The target is an ArsR family transcriptional regulator from the Rhizobium/Agrobacterium group. Its binding site consists mostly of strands, bordered by loops and a few helical residues.

Target sequence: MNSIAVDYEKLTREKARLVILQELAKQTNESLSSPFFDGALRLSAIYQDLPWVNQQIEYLRNLSAVKVLDVDEDVKIATLTDHGKRHLDREITIQGVQRPRRPGI

The starting binder, a helical miniprotein of 67 residues: SSSSAASFSAAEQAEVKAVMKELLKKNYPERDDWDEKSDKLGDQFLALLKKQGIGVDAALARMRKKI

Predicted complex (target, then binder):
Amino acid sequence: MNSIAVDYEKLTREKARLVILQELAKQTNESLSSPFFDGALRLSAIYQDLPWVNQQIEYLRNLSAVKVLDVDEDVKIATLTDHGKRHLDREITIQGVQRPRRPGI
Amino acid sequence: SSSSAASFSAAEQAEVKAVMKELLKKNYPERDDWDEKSDKLGDQFLALLKKQGIGVDAALARMRKKI
């Protein structure tokens, strides 16, 4: 594995984490089951399996950007927190999460 | 008439949604809006069970272990 491939993987994870927060912000209950992020991720050219997506959700939980409820072996419900919202509003920067380019657009 | 796992009964769907709501209320006791806002999460879970061919009783057993 070369440095270019490592950088791409890191950037992909950071983008996916932003997409996850953005998708949660669109939900009326700010919550979504982990298999249902796939549509938004594919629109951002991210083609990854459910275990990979669950790892990004756990990363966000560890940094308090989301809360997580484990429903079944591979199904997590993520819920957006105020901390995650502040990242989306560009009030803070959460490490390992891509910065939003335009607030609310 | 319904074939084998084509659909869940209304009672089965209601039970899954009730247990999902119980889990959400237990894990987020500060929120009081789950009665209005948890149905979509229950519907999503029911759709996943149907797609994967998992029976409601098995799913409920797993969920209830987390309560």

On the target, Leu32, Leu69, Val71, Val75 and Ile77 gave the strands a nonpolar surface. The site also took in the acidic Asp70, Asp72, Glu73 and Asp74, the polar Gln27, Asn29, Ser31 and Ser33, and the helical Pro35 and Phe36. All structures and effects here were predicted and scored by computer, and none was confirmed by experiment. Each design made one swap in the incumbent, the best binder so far.

The first design changed Phe45 to Leu in the binder's second helix, where the ring lay against the target's Val71 and Asp72. The swap was predicted to be neutral, and the start remained the incumbent. Leucine lost Asp72 but kept Val71, which apparently sufficed in this setting.

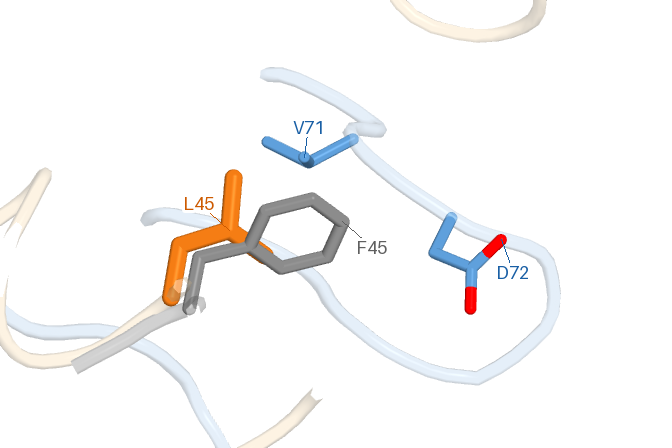
Phe45 to Leu, with the old side chain in gray, the new one in orange and the target's Val71 and Asp72 in blue. Here and below, any dashes link polar atoms that lie close in one sampled model; the text goes by what most predictions agree on, which may be fewer bonds.

Leu41 to Pro, in the same helix, replaced a side chain nestled against the target's Ser31, Leu32 and Ile77. The predicted effect was negative. The binder could not be placed reliably, plausibly because proline both disrupts a helix and lacks leucine's nonpolar reach.

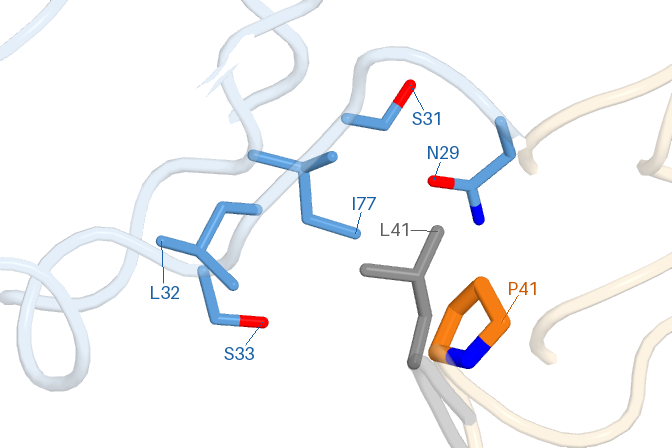
Leu41 to Pro, overlaid on the earlier design's pose beside the target's Ser31, Leu32 and Ile77.

In the third helix, Met63 to Ile altered a residue resting on the target's Val71. This design was far superior by the score and became the incumbent. Isoleucine still met Val71, while the binder's Met20 lost that contact and Phe45 left the target's Asp72. The contacts do not explain the gain, though a less flexible nonpolar side chain may fit better.

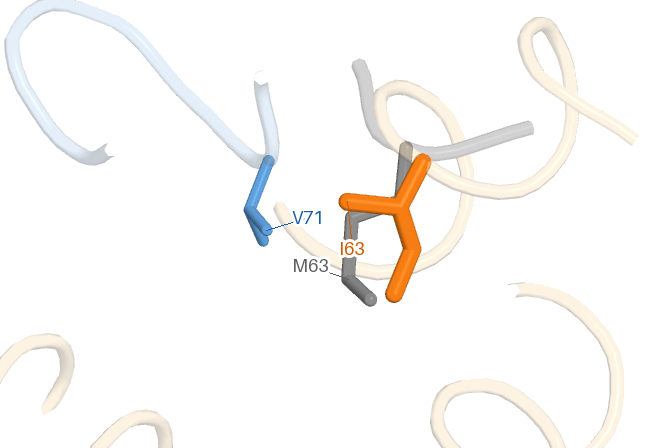
Met63 to Ile next to the target's Val71.

Ile54 to Lys changed a binder loop residue that had no steady contact with the target. It was predicted to be strongly beneficial and was carried forward with Ile63. Lysine only grazed the target's Glu73, and the binder's Phe45 regained Asp72. A positive charge near this acidic stretch probably helped even without close pairing.

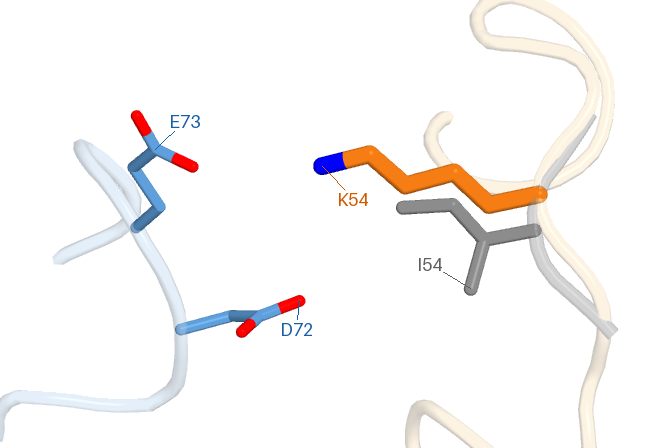
Ile54 to Lys near the target's Asp72 and Glu73.

Phe45 to Leu was then made in this incumbent, again removing a ring that touched the target's Val71 and Asp72. The predicted effect was strongly negative. Leucine scarcely reached Val71, and the binder's Arg31 and Lys37 lost hydrogen bonds to the target's Asn29. The fit may have come to depend on the ring, so a swap that is neutral in one background need not be in another.

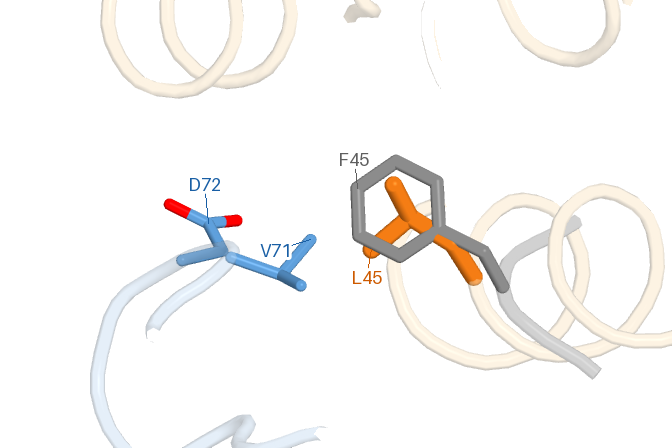
Phe45 to Leu beside the target's Val71 and Asp72.

Leu41 to Arg put a charge where the binder met the target's Ser31, Leu32 and Ile77. By the score, the design was far inferior. As with proline, no dependable arrangement of the complex emerged, suggesting that this position needs a nonpolar residue that suits a helix.

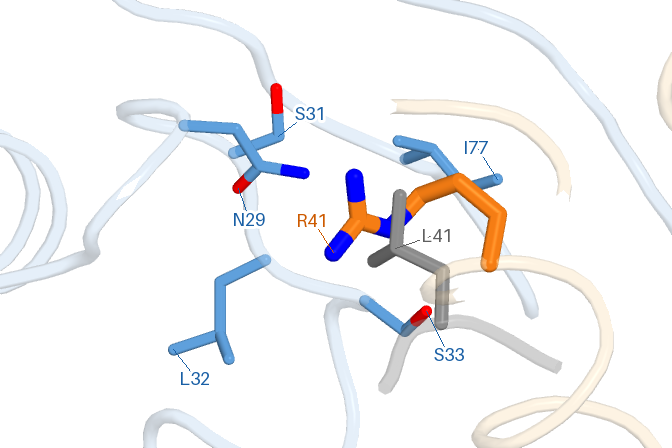
Leu41 to Arg with the target's Ser31, Leu32 and Ile77.

In the first helix, Asn27 to His exchanged a residue lying against the target's Leu69. The score was essentially unchanged, so asparagine stayed. Histidine made the same contact, and one flat polar group could apparently stand in for another.

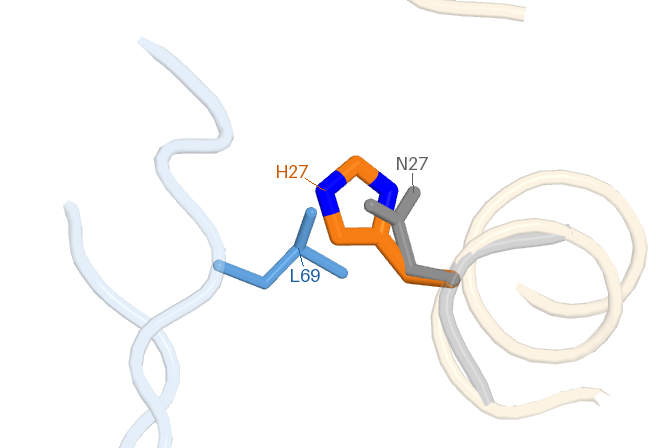
Asn27 to His beside the target's Leu69.

Leu48 to Tyr changed a second-helix residue that touched the target's Pro35, Phe36 and Val75. The predicted effect was positive, and Tyr48 joined Ile63 and Lys54 in the incumbent. Tyrosine gave up Phe36, kept Pro35 and Val75, and hydrogen-bonded to the target's Glu73. The binder's Leu23 and Phe45 also gained contacts with Val71 and Val75, respectively. The benefit likely came from combining a ring for packing with a hydroxyl for the acidic loop.

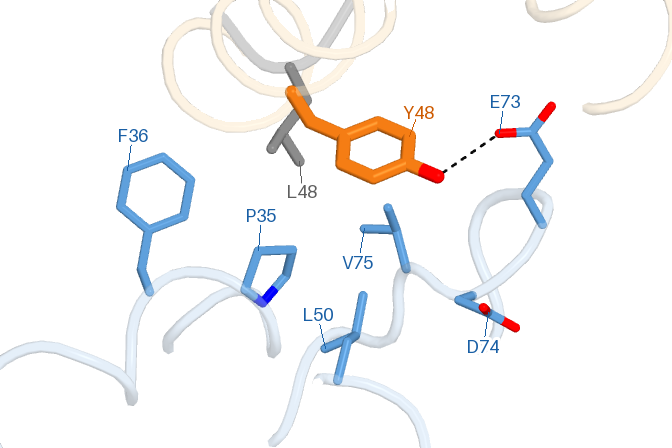
Leu48 to Tyr among the target's Pro35, Phe36, Glu73 and Val75.

Trp34 to Asn, also in the second helix, removed a large ring that only brushed the target's Asn29 and Ser31. This swap was predicted to be deleterious. Asparagine made no steady contact, and the binder's Met20, Leu24 and Arg31 lost contacts of their own. Tryptophan may help hold the binder's interface residues in place.

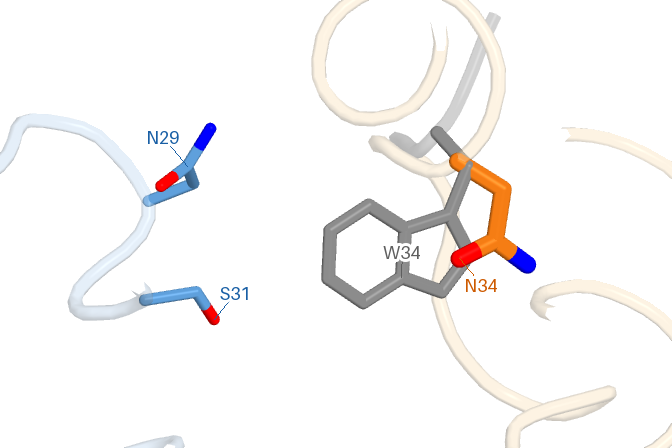
Trp34 to Asn near the target's Asn29 and Ser31.

Leu23 to Met altered a first-helix residue sitting on the target's Leu69 and Val71. The result was far inferior by the score. Methionine kept both partners, so the contacts offer no explanation, although leucine's branched shape may fit more snugly.

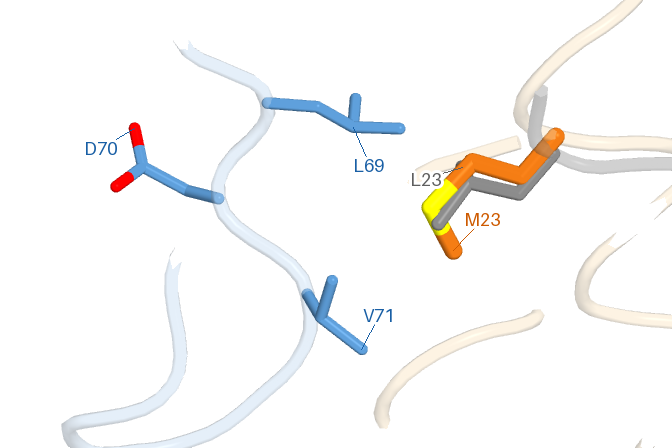
Leu23 to Met against the target's Leu69 and Val71.

Arg62 to Tyr replaced a third-helix residue that formed salt bridges with the target's Asp72 and Glu73. Its predicted effect was negative. Tyrosine lay along the target from Asp70 to Glu73, and the binder's Lys54 gained salt bridges to Asp72 and Asp74, while its Gln44 lost a hydrogen bond to Ser33. The added contacts apparently could not make up for arginine's charge pairing.

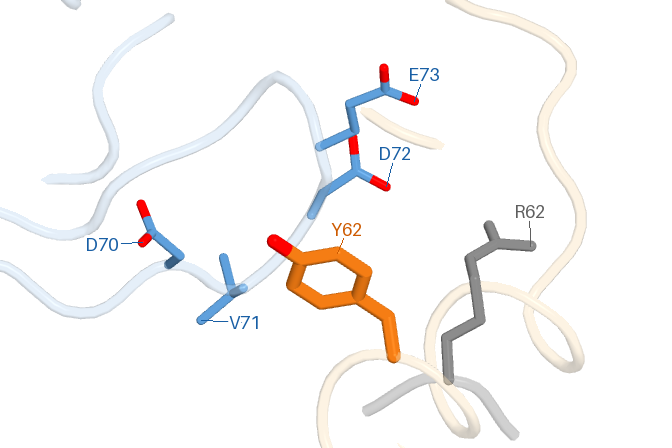
Arg62 to Tyr alongside the target's Asp70, Val71, Asp72 and Glu73.

Asn27 to Ile returned to the binder's polar contact with the target's Leu69. The swap was predicted to be strongly deleterious. Isoleucine still touched Leu69, but the binder's Tyr28 no longer did, and Tyr48 lost its bond to the target's Glu73. Since histidine was tolerated, branching near the backbone or lost polarity may have been responsible.

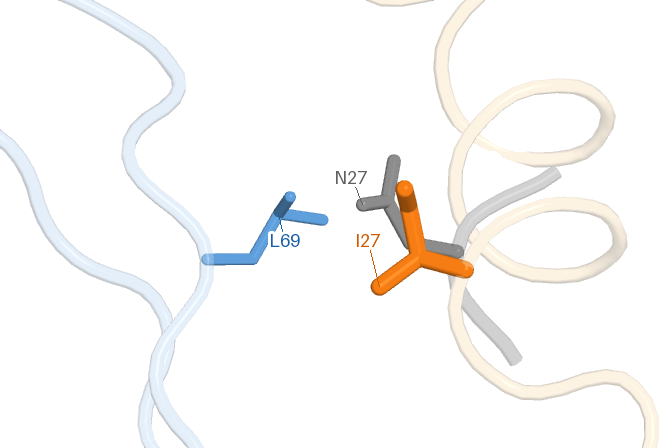
Asn27 to Ile next to the target's Leu69.

Tyr48 to Ala shortened the side chain that lay on the target's Pro35 and Val75 and bonded to Glu73. The design scored as far inferior. Alanine retained only a faint contact with Pro35, and the binder's Arg62 lost its salt bridge to Glu73. Together with the leucine comparison, this suggests that the position rewards reach and bulk.

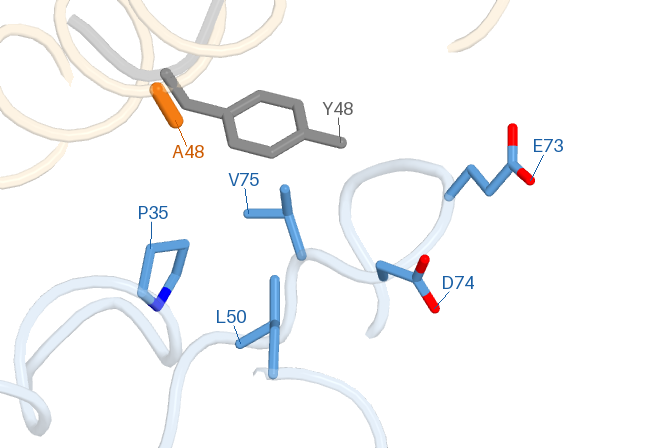
Tyr48 to Ala with the target's Pro35, Glu73 and Val75.

Ala59 to Leu enlarged a third-helix residue that just reached the target's Asp72. A large negative effect was predicted. Leucine made only glancing contact with the target's Val71 and Asp72, while the binder's Leu23 left Val71 and Tyr48 lost its hydrogen bond. The extra bulk may have nudged the helices out of position.

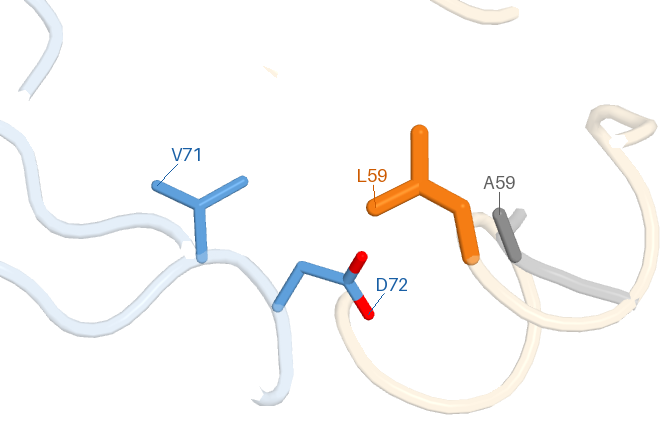
Ala59 to Leu near the target's Val71 and Asp72.

Ile63 to Glu placed an acid where the binder pressed on the target's Val71 and Asp72. It was predicted to be highly deleterious. Glutamate kept only Val71, and the binder's Leu23 came away from both Leu69 and Val71. A carboxylate is probably ill suited to a nonpolar patch flanked by aspartates.

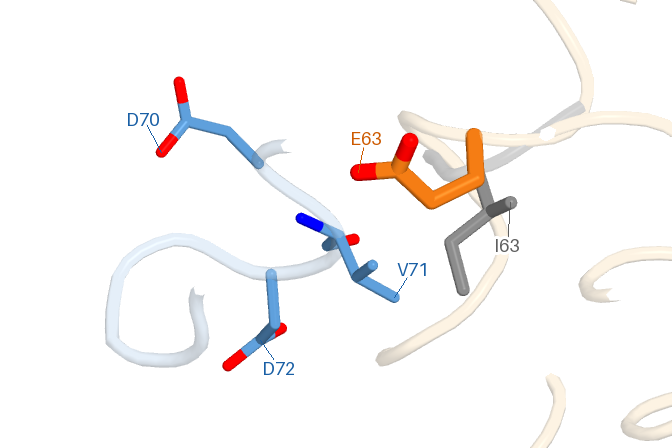
Ile63 to Glu beside the target's Asp70, Val71 and Asp72.

Gln44 to Glu changed a second-helix residue that touched the target's Phe36 and hydrogen-bonded to the backbone and side chain of Ser33. The predicted effect was neutral, and glutamine was retained. Glutamate preserved all these contacts, presumably because either side chain can accept hydrogen bonds.

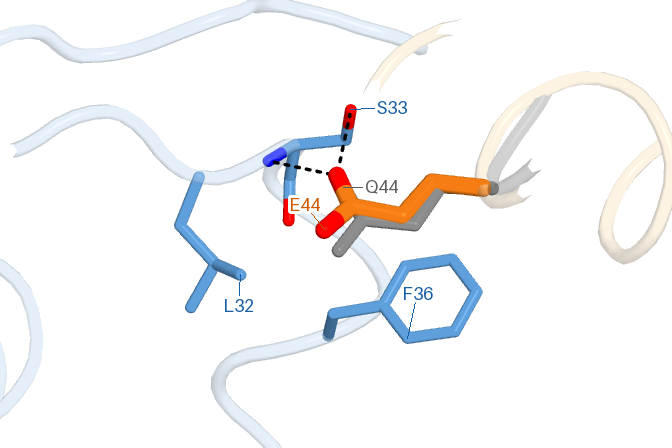
Gln44 to Glu with the target's Leu32, Ser33 and Phe36.

Trp34 to Leu substituted a smaller nonpolar group for the ring that skimmed the target's Asn29 and Ser31. This design was far inferior by the score. Leucine had no steady target contact, and the binder's Lys37 lost its backbone hydrogen bond to Asn29. With polar and nonpolar replacements both disfavored, tryptophan's size and shape seem to matter.

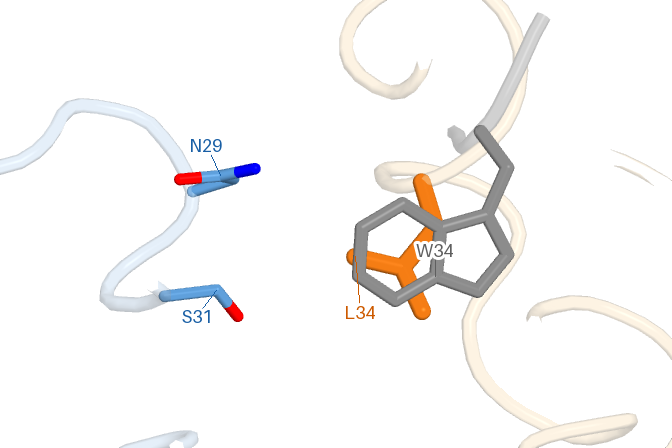
Trp34 to Leu near the target's Asn29 and Ser31.

Ile63 to Arg brought a positive charge to the binder's contact with the target's Val71 and Asp72. The predicted effect was strongly negative. Arginine found no steady partner despite the nearby acids, and the binder's Tyr48 and Lys66 lost hydrogen bonds to Glu73 and the Val71 backbone, respectively. The position appears to need compact nonpolar packing, which neither charged residue offered.

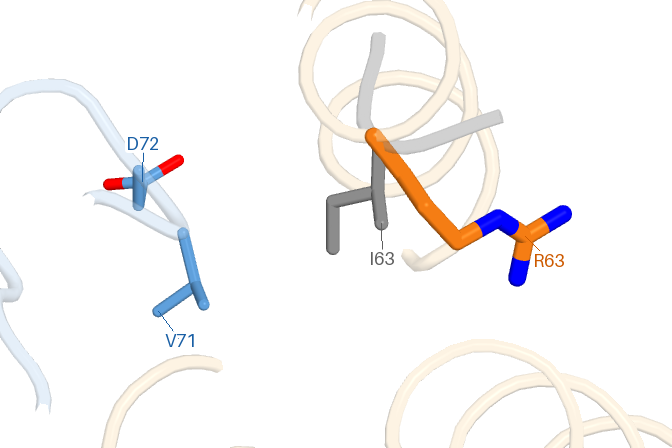
Ile63 to Arg beside the target's Val71 and Asp72.

Met20 to Val shortened a first-helix residue lying on the target's Val71. The swap was predicted to be neutral, leaving the incumbent in place. Valine only lightly touched the target's Ile77, which suggests that methionine's contact with Val71 contributed little.

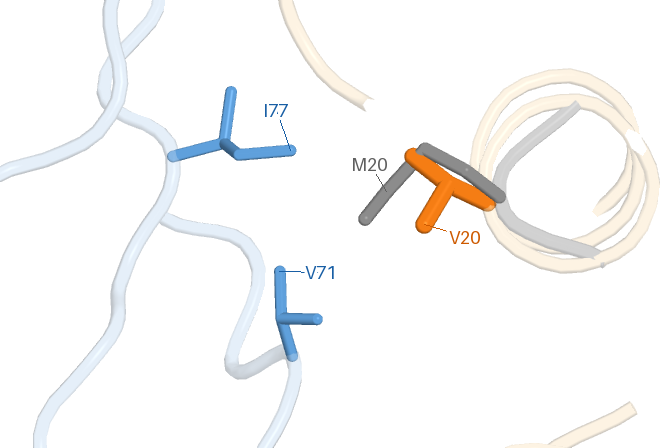
Met20 to Val with the target's Val71 and Ile77.

The best design overall combined Met63 to Ile, Ile54 to Lys and Leu48 to Tyr. It was far superior to the start by the score, and its interface was predicted with confidence. In this complex, the binder's Lys54 formed a salt bridge with the target's Glu73.

Final sequence: SSSSAASFSAAEQAEVKAVMKELLKKNYPERDDWDEKSDKLGDQFLAYLKKQGKGVDAALARIRKKI

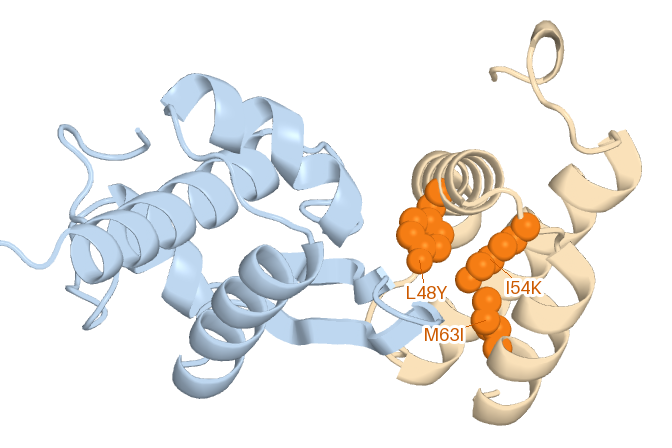
The whole final complex, with the target in pale blue, the binder in pale orange and the side chains that differ from the start as orange spheres.

Against this target, the predictions favor a closely fitted nonpolar core on the strands: binder Leu23 on the target's Leu69 and Val71, Leu41 on its Leu32 and Ile77, Phe45 on its Val71 and Val75, and Ile63 on its Val71. Toward the target's acidic Asp72 and Glu73, they favor positive charges at binder positions 54 and 62, and a tyrosine at 48 that can both pack and hydrogen-bond. They also prefer the binder to keep tryptophan at 34 and a small residue at 59, although neither touched the target much. There was latitude for asparagine or histidine at 27, glutamine or glutamate at 44, and methionine or valine at 20.

The predictions argue against proline or arginine at 41, either charge at 63, and smaller side chains at 48 or, once Ile63 and Lys54 are present, at 45. They also disfavor methionine at 23, isoleucine at 27 and tyrosine at 62, even though each still touched the same target residues as the side chain it replaced.